Q: The starting design is an antibody Fv against the thiamine biosynthesis protein ThiS from candidate division MSBL1.

Target: MSGMEIEVQVIGDRSPEVPELPPEPLIEDLLEKLDKNREMVVVKRNEKIIPEEEALEDGDKITIIPIASGG

Starting design: VH: EVQLVESGGGVVQPGRSLRLSCAASGFTFSLFIMHWVRQAPGKGPEWVAVIGKYGEDTHSADSVKGRFTISRDNSFNTLYLQMNSLGPEDTAVYYCARDEFLVDEDDDISLGLFWGQGTLVTVSS VL: QSVLTQPPSVSGAPGQRVTISCTGSSSDLGDGDNVHWYQQLPGRAPKLLIFDNNKRPSGVPDRFSGSKSGTSASLAITGLQTEDEAYYYCQSNQDGPPPLVFGGGTKVTVL

Co-folded model of the target and the binder:
Amino acid sequence: MSGMEIEVQVIGDRSPEVPELPPEPLIEDLLEKLDKNREMVVVKRNEKIIPEEEALEDGDKITIIPIASGG
Amino acid sequence: EVQLVESGGGVVQPGRSLRLSCAASGFTFSLFIMHWVRQAPGKGPEWVAVIGKYGEDTHSADSVKGRFTISRDNSFNTLYLQMNSLGPEDTAVYYCARDEFLVDEDDDISLGLFWGQGTLVTVSS
Amino acid sequence: QSVLTQPPSVSGAPGQRVTISCTGSSSDLGDGDNVHWYQQLPGRAPKLLIFDNNKRPSGVPDRFSGSKSGTSASLAITGLQTEDEAYYYCQSNQDGPPPLVFGGGTKVTVL
């Protein structure tokens, strides 16, 4: 455990438990651990929509917004 | 100001091809999943296709599958629709659409669509 | 043929209330499927009017309201005004193809 504290919400689903993440984790690492298709989700950090290449920071509030893709 | 401006529509004969473009501005295009939606004269809208943020995951309606291809160029903030083997049933105004993320005072996020102004495609002999 | 069913037209006098229904199958408009409504003025693109069944975007007057129960959704316009004369479309999201399904539209006429 890195000691990082984050809050995660997935729109339209139960809030997941925060998974174990690699050192210096990126948003995309979170998406991978949560088994989310990075192509078909939008990520909000705190108040802003951000790219998943950004680093997770201690205290982040992450909202994952799945977009229906038909597949 | 968010803008979506479609172009490339026109009058074509059946069996021909057209390529539509949608120029996006006022937002970070690469962060958004994009759609094409069409509306035949006097009819309700019909979903045509969707493309993921990086252009690697796409899906299209059965009515256009194999004939239409959605694509994007994130370096030019442009969405495309390649339309092959056009028939009269494809006559419609074609809209580029972005998922509209509406955040209320309680931080609830909902998904509607933000629509461009549309480009008319007429397939007529 | 539209996936969601709307009446083709409704009418009312200025100041009156009109309602527009939107119905679908349980797979297209069931529990967990949220409904959005668009207003389309003549010659214009649709514009989001109601989202998530009953929520209004900033700038939409409170005389527009929405509701959903089972496989039926409704848009209500109270205090009807001449500028409300337009086409209104419902839309739902779903998990399968197609991900977006629409109604055929309702013309609102102000008498």

With each chain numbered sequentially, how does the antibody sit?

A: Heavy-chain L31, F32, I33, F101, I109 and L111 cover a largely hydrophobic surface that includes target V42, I49, I65 and I67. CDR-H2 hydrogen-bonds to the loop around target E39, and heavy-chain K53 forms a salt bridge with target E52. Light-chain P97 and P99 meet the target's tail. All structures and binding effects here are computed, not measured.

Q: If we introduce heavy-chain L to F at position 31 and E to R at position 56, should we expect improvement?

A: No, expect a decline. L31 originally rests on target I49, I50 and P51, and the E56 backbone bonds to target E39. The variant cannot be placed reliably, so contacts offer no explanation.

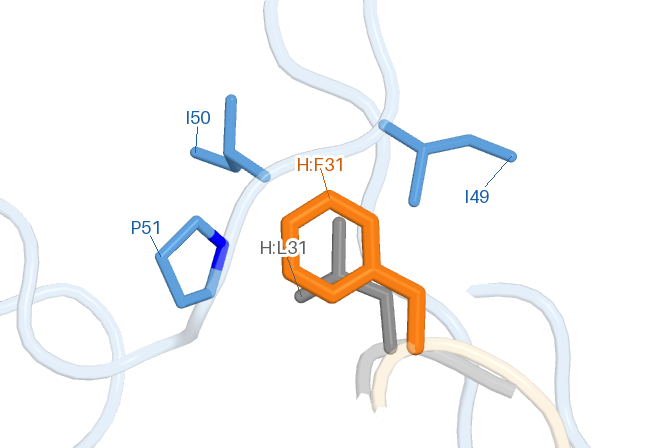
Heavy-chain L to F at position 31 near target I49, I50 and P51, with the old side chain gray, the new orange and target residues blue. Only one of the repeated predictions is pictured each time, with dashes for its possible hydrogen bonds; a bond that most other predictions lack is treated as absent in the text.

Q: How is binding affected by heavy-chain F to H at position 32, I to A at position 51 and F to W at position 101?

A: Hardly at all, by prediction. Position 32 lets go of target I49, 101 loses target I65, and 51 stays peripheral. New backbone hydrogen bonds to target E39 may compensate.

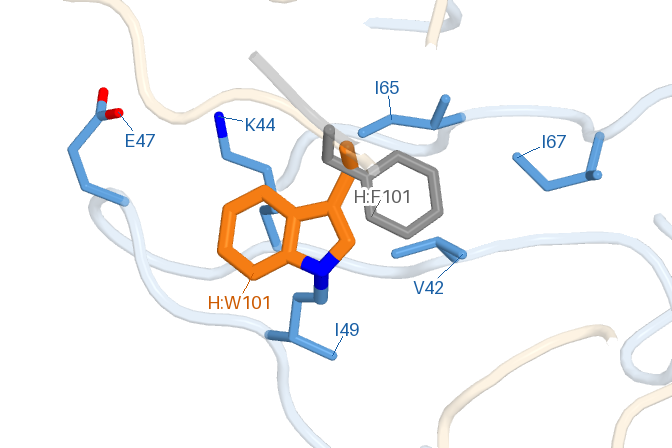
Heavy-chain F to W at position 101, with target V42, I49 and I65.

Q: Would heavy-chain E to P at position 56 with I to F at position 109 keep, gain or lose binding?

A: It is predicted to lose a great deal, and no dependable pose emerges. Proline cannot donate a backbone hydrogen bond to target E39, and phenylalanine might crowd target K44 and I65, but neither edit is isolated.

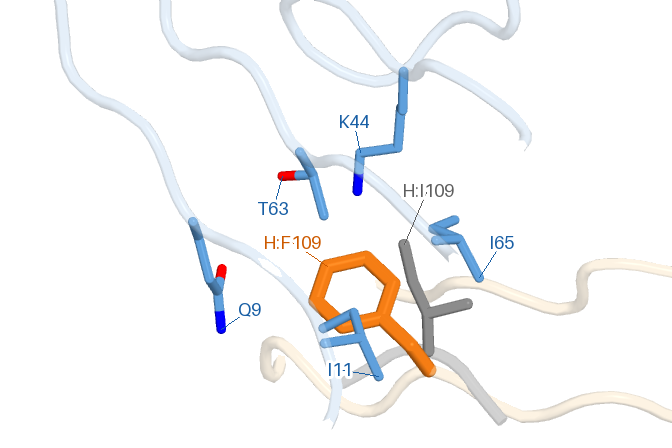
Heavy-chain I to F at position 109, with target K44 and I65.

Q: How do heavy-chain Y to H at position 54 and D to F at position 99 change affinity?

A: They raise predicted affinity greatly, and this becomes the current lead. H54 keeps the hydrogen bonds to target E39 and E52 but leaves R38. F99 reaches target I65 as well as I67. An aromatic ring plausibly suits those isoleucines better than a charge, though the edits share the credit.

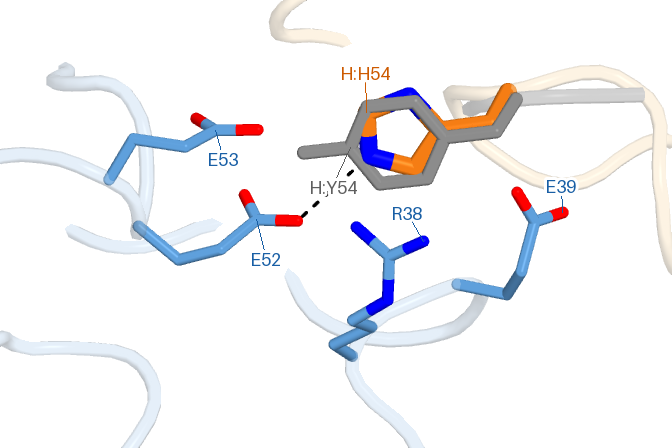
Heavy-chain Y to H at position 54, with target R38, E39 and E52.

Q: Is heavy-chain L to M at position 111 expected to enhance or reduce affinity?

A: It is expected to enhance it, and joins the current lead. Methionine keeps leucine's contact with target I11 and adds A68, perhaps through its longer, more flexible reach.

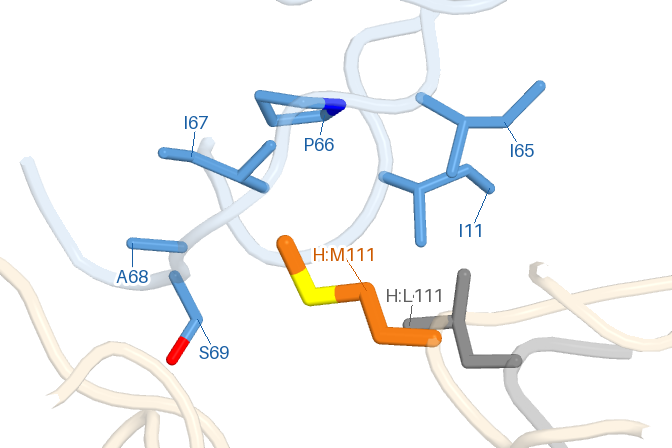
Heavy-chain L to M at position 111, with target I11 and A68.

Q: Good or bad for binding: heavy-chain F to N at position 101, with light-chain Q to S at position 94 and D to L at position 95?

A: Bad, the predictions say. Light-chain L95 gains a backbone bond to target S69 and S94 stays marginal, but heavy-chain N101 only grazes target I49, where phenylalanine packed. Contacts with target V41, V42 and I65 also thin out, which may contribute.

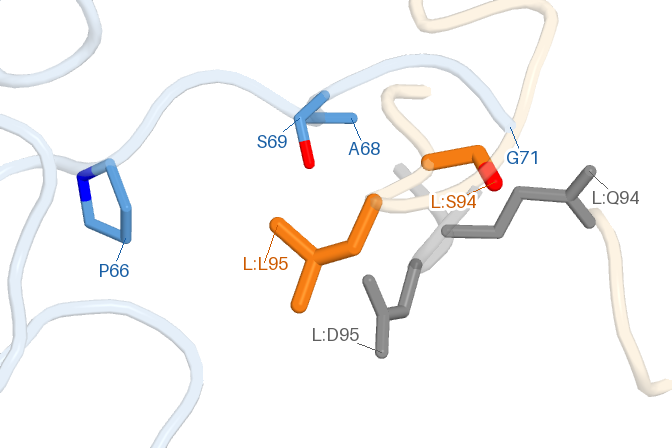
Light-chain Q to S at position 94 and D to L at position 95, with target A68 and S69.

Q: Should we expect improvement from heavy-chain F to E at position 101?

A: No, expect no meaningful change. Glutamate still lies against target I49, suggesting the ring is dispensable.

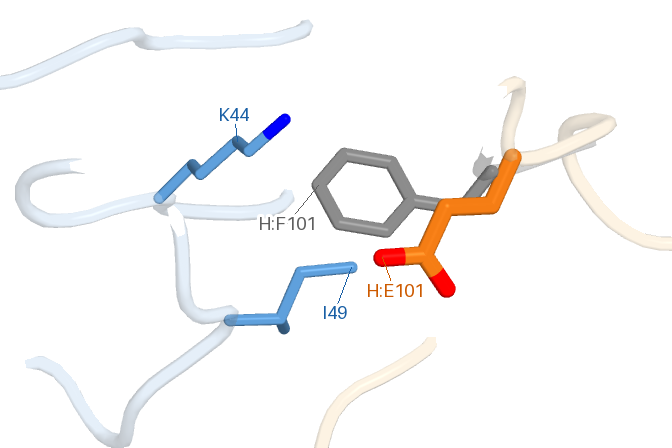
Heavy-chain F to E at position 101, with target K44 and I49.

Q: How is binding affected by heavy-chain G to E at position 52 and light-chain G to L at position 32?

A: Very negatively, by prediction. The heavy-chain glycine skims target E39 and M40, the light-chain one target G12 and S69. Side chains may not fit there, but without a trustworthy pose that remains a guess.

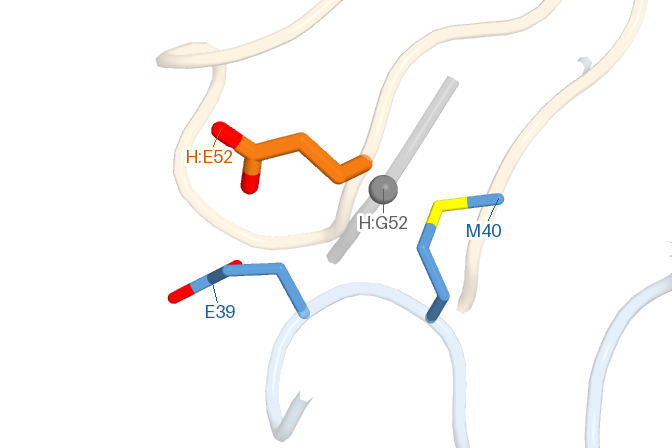
Heavy-chain G to E at position 52, with target E39 and M40.

Q: Would heavy-chain I to E at position 51 keep, gain or lose binding?

A: It is expected to keep it. Either side chain merely brushes target M40.

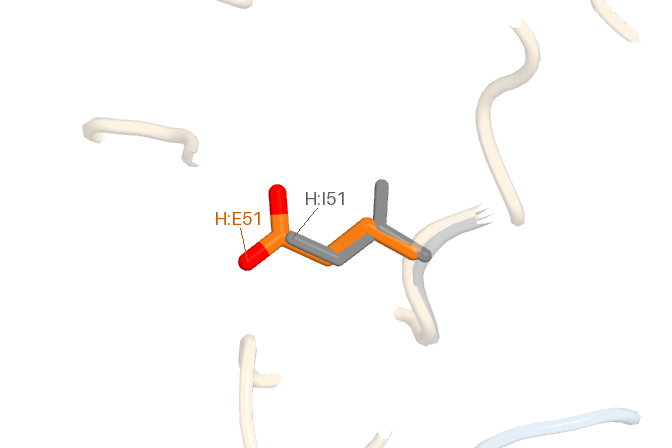
Heavy-chain I to E at position 51, with no target residue close enough to draw.

Q: How does light-chain D to S at position 95 change affinity?

A: Predicted affinity stays about level. Both residues make only glancing contact with target A68 and S69.

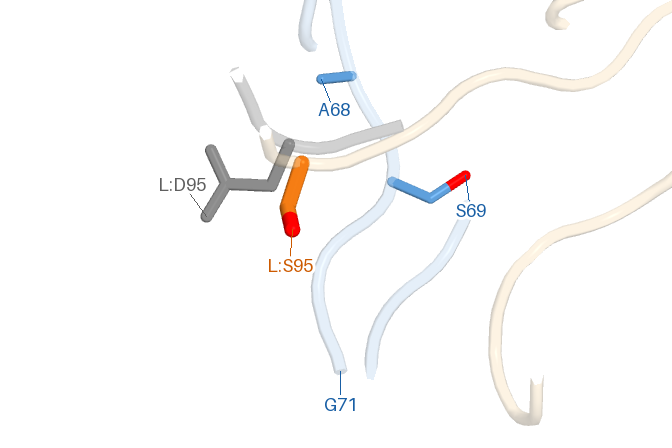
Light-chain D to S at position 95, with target A68, S69 and G71.

Q: Are heavy-chain I to P at position 33 and E to K at position 56 expected to enhance or reduce affinity?

A: They are expected to enhance it, and both enter the current lead. P33 holds target M40 and I67 while giving up V41 and V42. K56 keeps the backbone bond to target E39 and removes a like-charge pairing. That relief may help, but the earlier variant containing R56 declines, so positive charge is no guarantee.

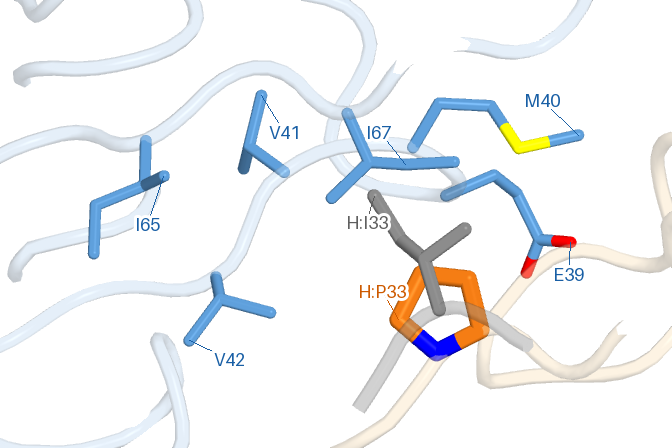
Heavy-chain I to P at position 33, with target M40, V41, V42 and I67.

Q: Good or bad for binding: heavy-chain V to M at position 50 and K to L at position 53?

A: Bad, as modelled. M50 keeps valine's contacts with target M40 and S69. L53 loses the salt bridge to target E52 and the hydrogen bonds to the R38 and V41 backbones, making it the likelier cause.

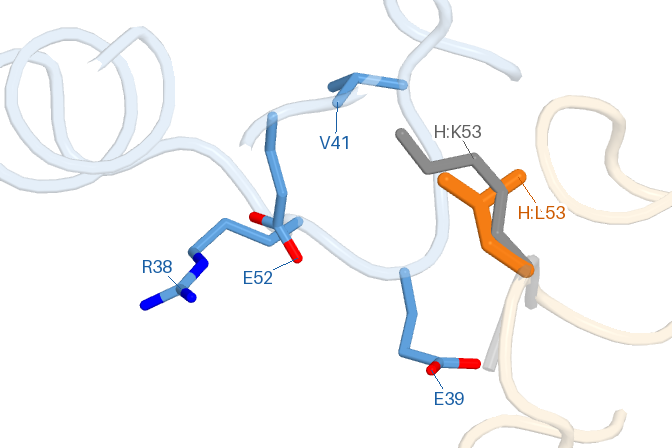
Heavy-chain K to L at position 53, with target R38, V41 and E52.

Q: Should we expect improvement from heavy-chain H to R at position 54 and I to D at position 109, with light-chain Q to G at position 94?

A: Yes, improvement is expected, and this becomes the current lead. Heavy-chain R54 trades a hydrogen bond to target E52 for a salt bridge with E53, despite nearby target R38. Heavy-chain D109 leaves target I65, keeps I11, touches T63 and pairs with K44. Light-chain G94 remains marginal. The new charge pairs plausibly help, though neither is isolated.

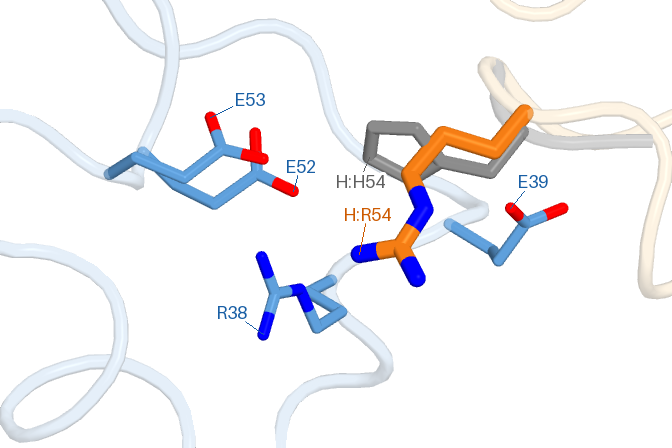
Heavy-chain H to R at position 54, with target R38, E52 and E53.

Q: How is binding affected by heavy-chain L to I at position 31?

A: Negatively, by prediction. Isoleucine still meets target I49, I50 and P51, but heavy-chain V50 loses target I67, and heavy-chain F99 loses target V42 and P66. Branching nearer the backbone may shift the fit.

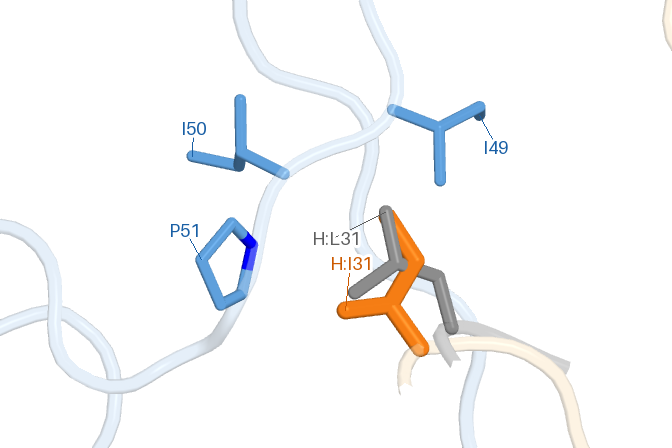
Heavy-chain L to I at position 31, with target I49, I50 and P51.

Q: Would heavy-chain F to L at position 32 and D to T at position 57, with light-chain P to Q at position 99, keep, gain or lose binding?

A: A large loss is predicted. Heavy-chain L32 drops target I49, and light-chain Q99 comes away from target I67 and A68. Heavy-chain T57 preserves aspartate's hydrogen bonds, so lost packing seems the likelier explanation.

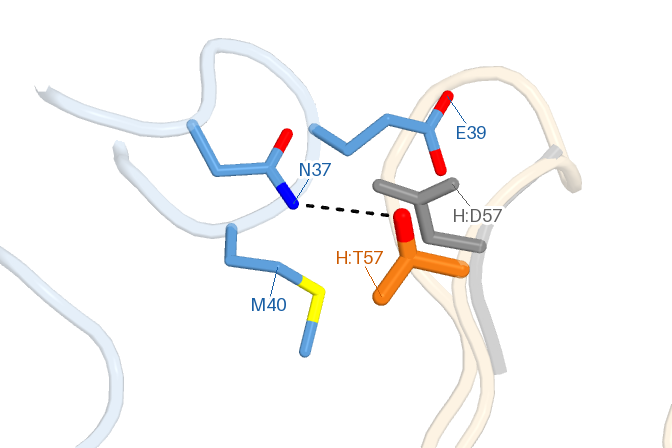
Heavy-chain D to T at position 57, with target N37, E39 and M40.

Q: How do heavy-chain L to I at position 31 and S to M at position 110 change affinity?

A: They lower predicted affinity sharply. I31 keeps leucine's partners, M110 loses serine's faint touch on target I11 and I65, and packing elsewhere loosens. The drop exceeds that with I31 alone, suggesting methionine adds harm.

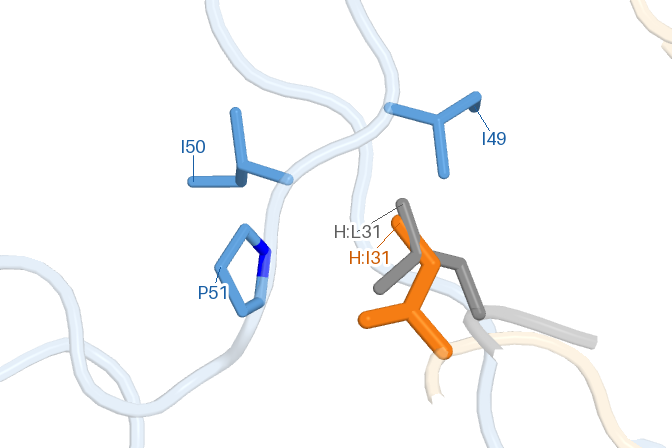
Heavy-chain L to I at position 31, with target I49, I50 and P51.

Q: Are heavy-chain D to T at position 57 and F to L at position 101, with light-chain D to E at position 95, expected to enhance or reduce affinity?

A: Neither is expected. Heavy-chain T57 keeps its bonds to target N37 and E39 and sheds a like charge. Heavy-chain L101 holds target I49 but loses K44, while light-chain E95 bonds to target G70 but no longer G71. These changes may be minor or may cancel.

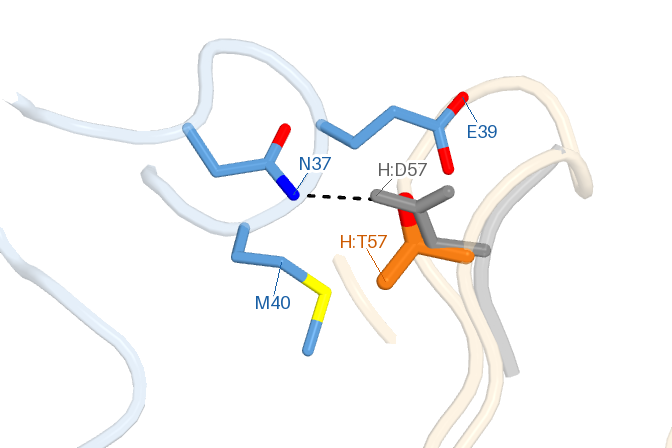
Heavy-chain D to T at position 57, with target N37, E39 and M40.

Q: Which design comes out best overall?

A: The one carrying heavy-chain P33, R54, K56, F99, D109 and M111 with light-chain G94. It is predicted to bind far better than the start, with a confidently modelled interface.

Its sequence: VH: EVQLVESGGGVVQPGRSLRLSCAASGFTFSLFPMHWVRQAPGKGPEWVAVIGKRGKDTHSADSVKGRFTISRDNSFNTLYLQMNSLGPEDTAVYYCARFEFLVDEDDDDSMGLFWGQGTLVTVSS VL: QSVLTQPPSVSGAPGQRVTISCTGSSSDLGDGDNVHWYQQLPGRAPKLLIFDNNKRPSGVPDRFSGSKSGTSASLAITGLQTEDEAYYYCQSNGDGPPPLVFGGGTKVTVL

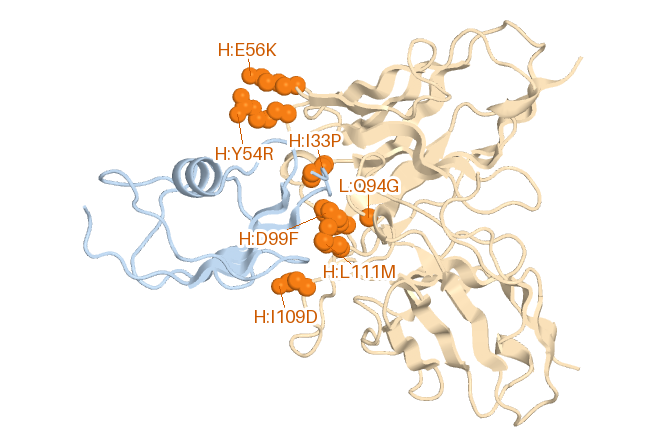
The final complex, with the target pale blue, the binder pale orange and side chains that differ from the start as orange spheres.

Q: What does this target want from a binder?

A: The predictions favor a nonpolar centre edged by matching charges. In the centre, heavy-chain F99 covers target V42 and I65 to I67, heavy-chain P33 meets target M40, and heavy-chain M111 meets target I11. Heavy-chain L31 and F32 cover target I49, and light-chain P99 rests on target I67 and A68. At the edges, heavy-chain K53, R54 and D109 pair with target E52, E53 and K44 respectively, while the CDR-H2 backbone holds target E39.

Heavy-chain 51 and 101 and light-chain 95 appear fairly tolerant. The predictions disfavor isoleucine at heavy-chain 31. Less certainly, because those edits come in combinations, they disfavor losing heavy-chain K53 or light-chain P99, placing proline at heavy-chain 56, and adding bulk at heavy-chain 31, 52, 109 or 110 or light-chain 32.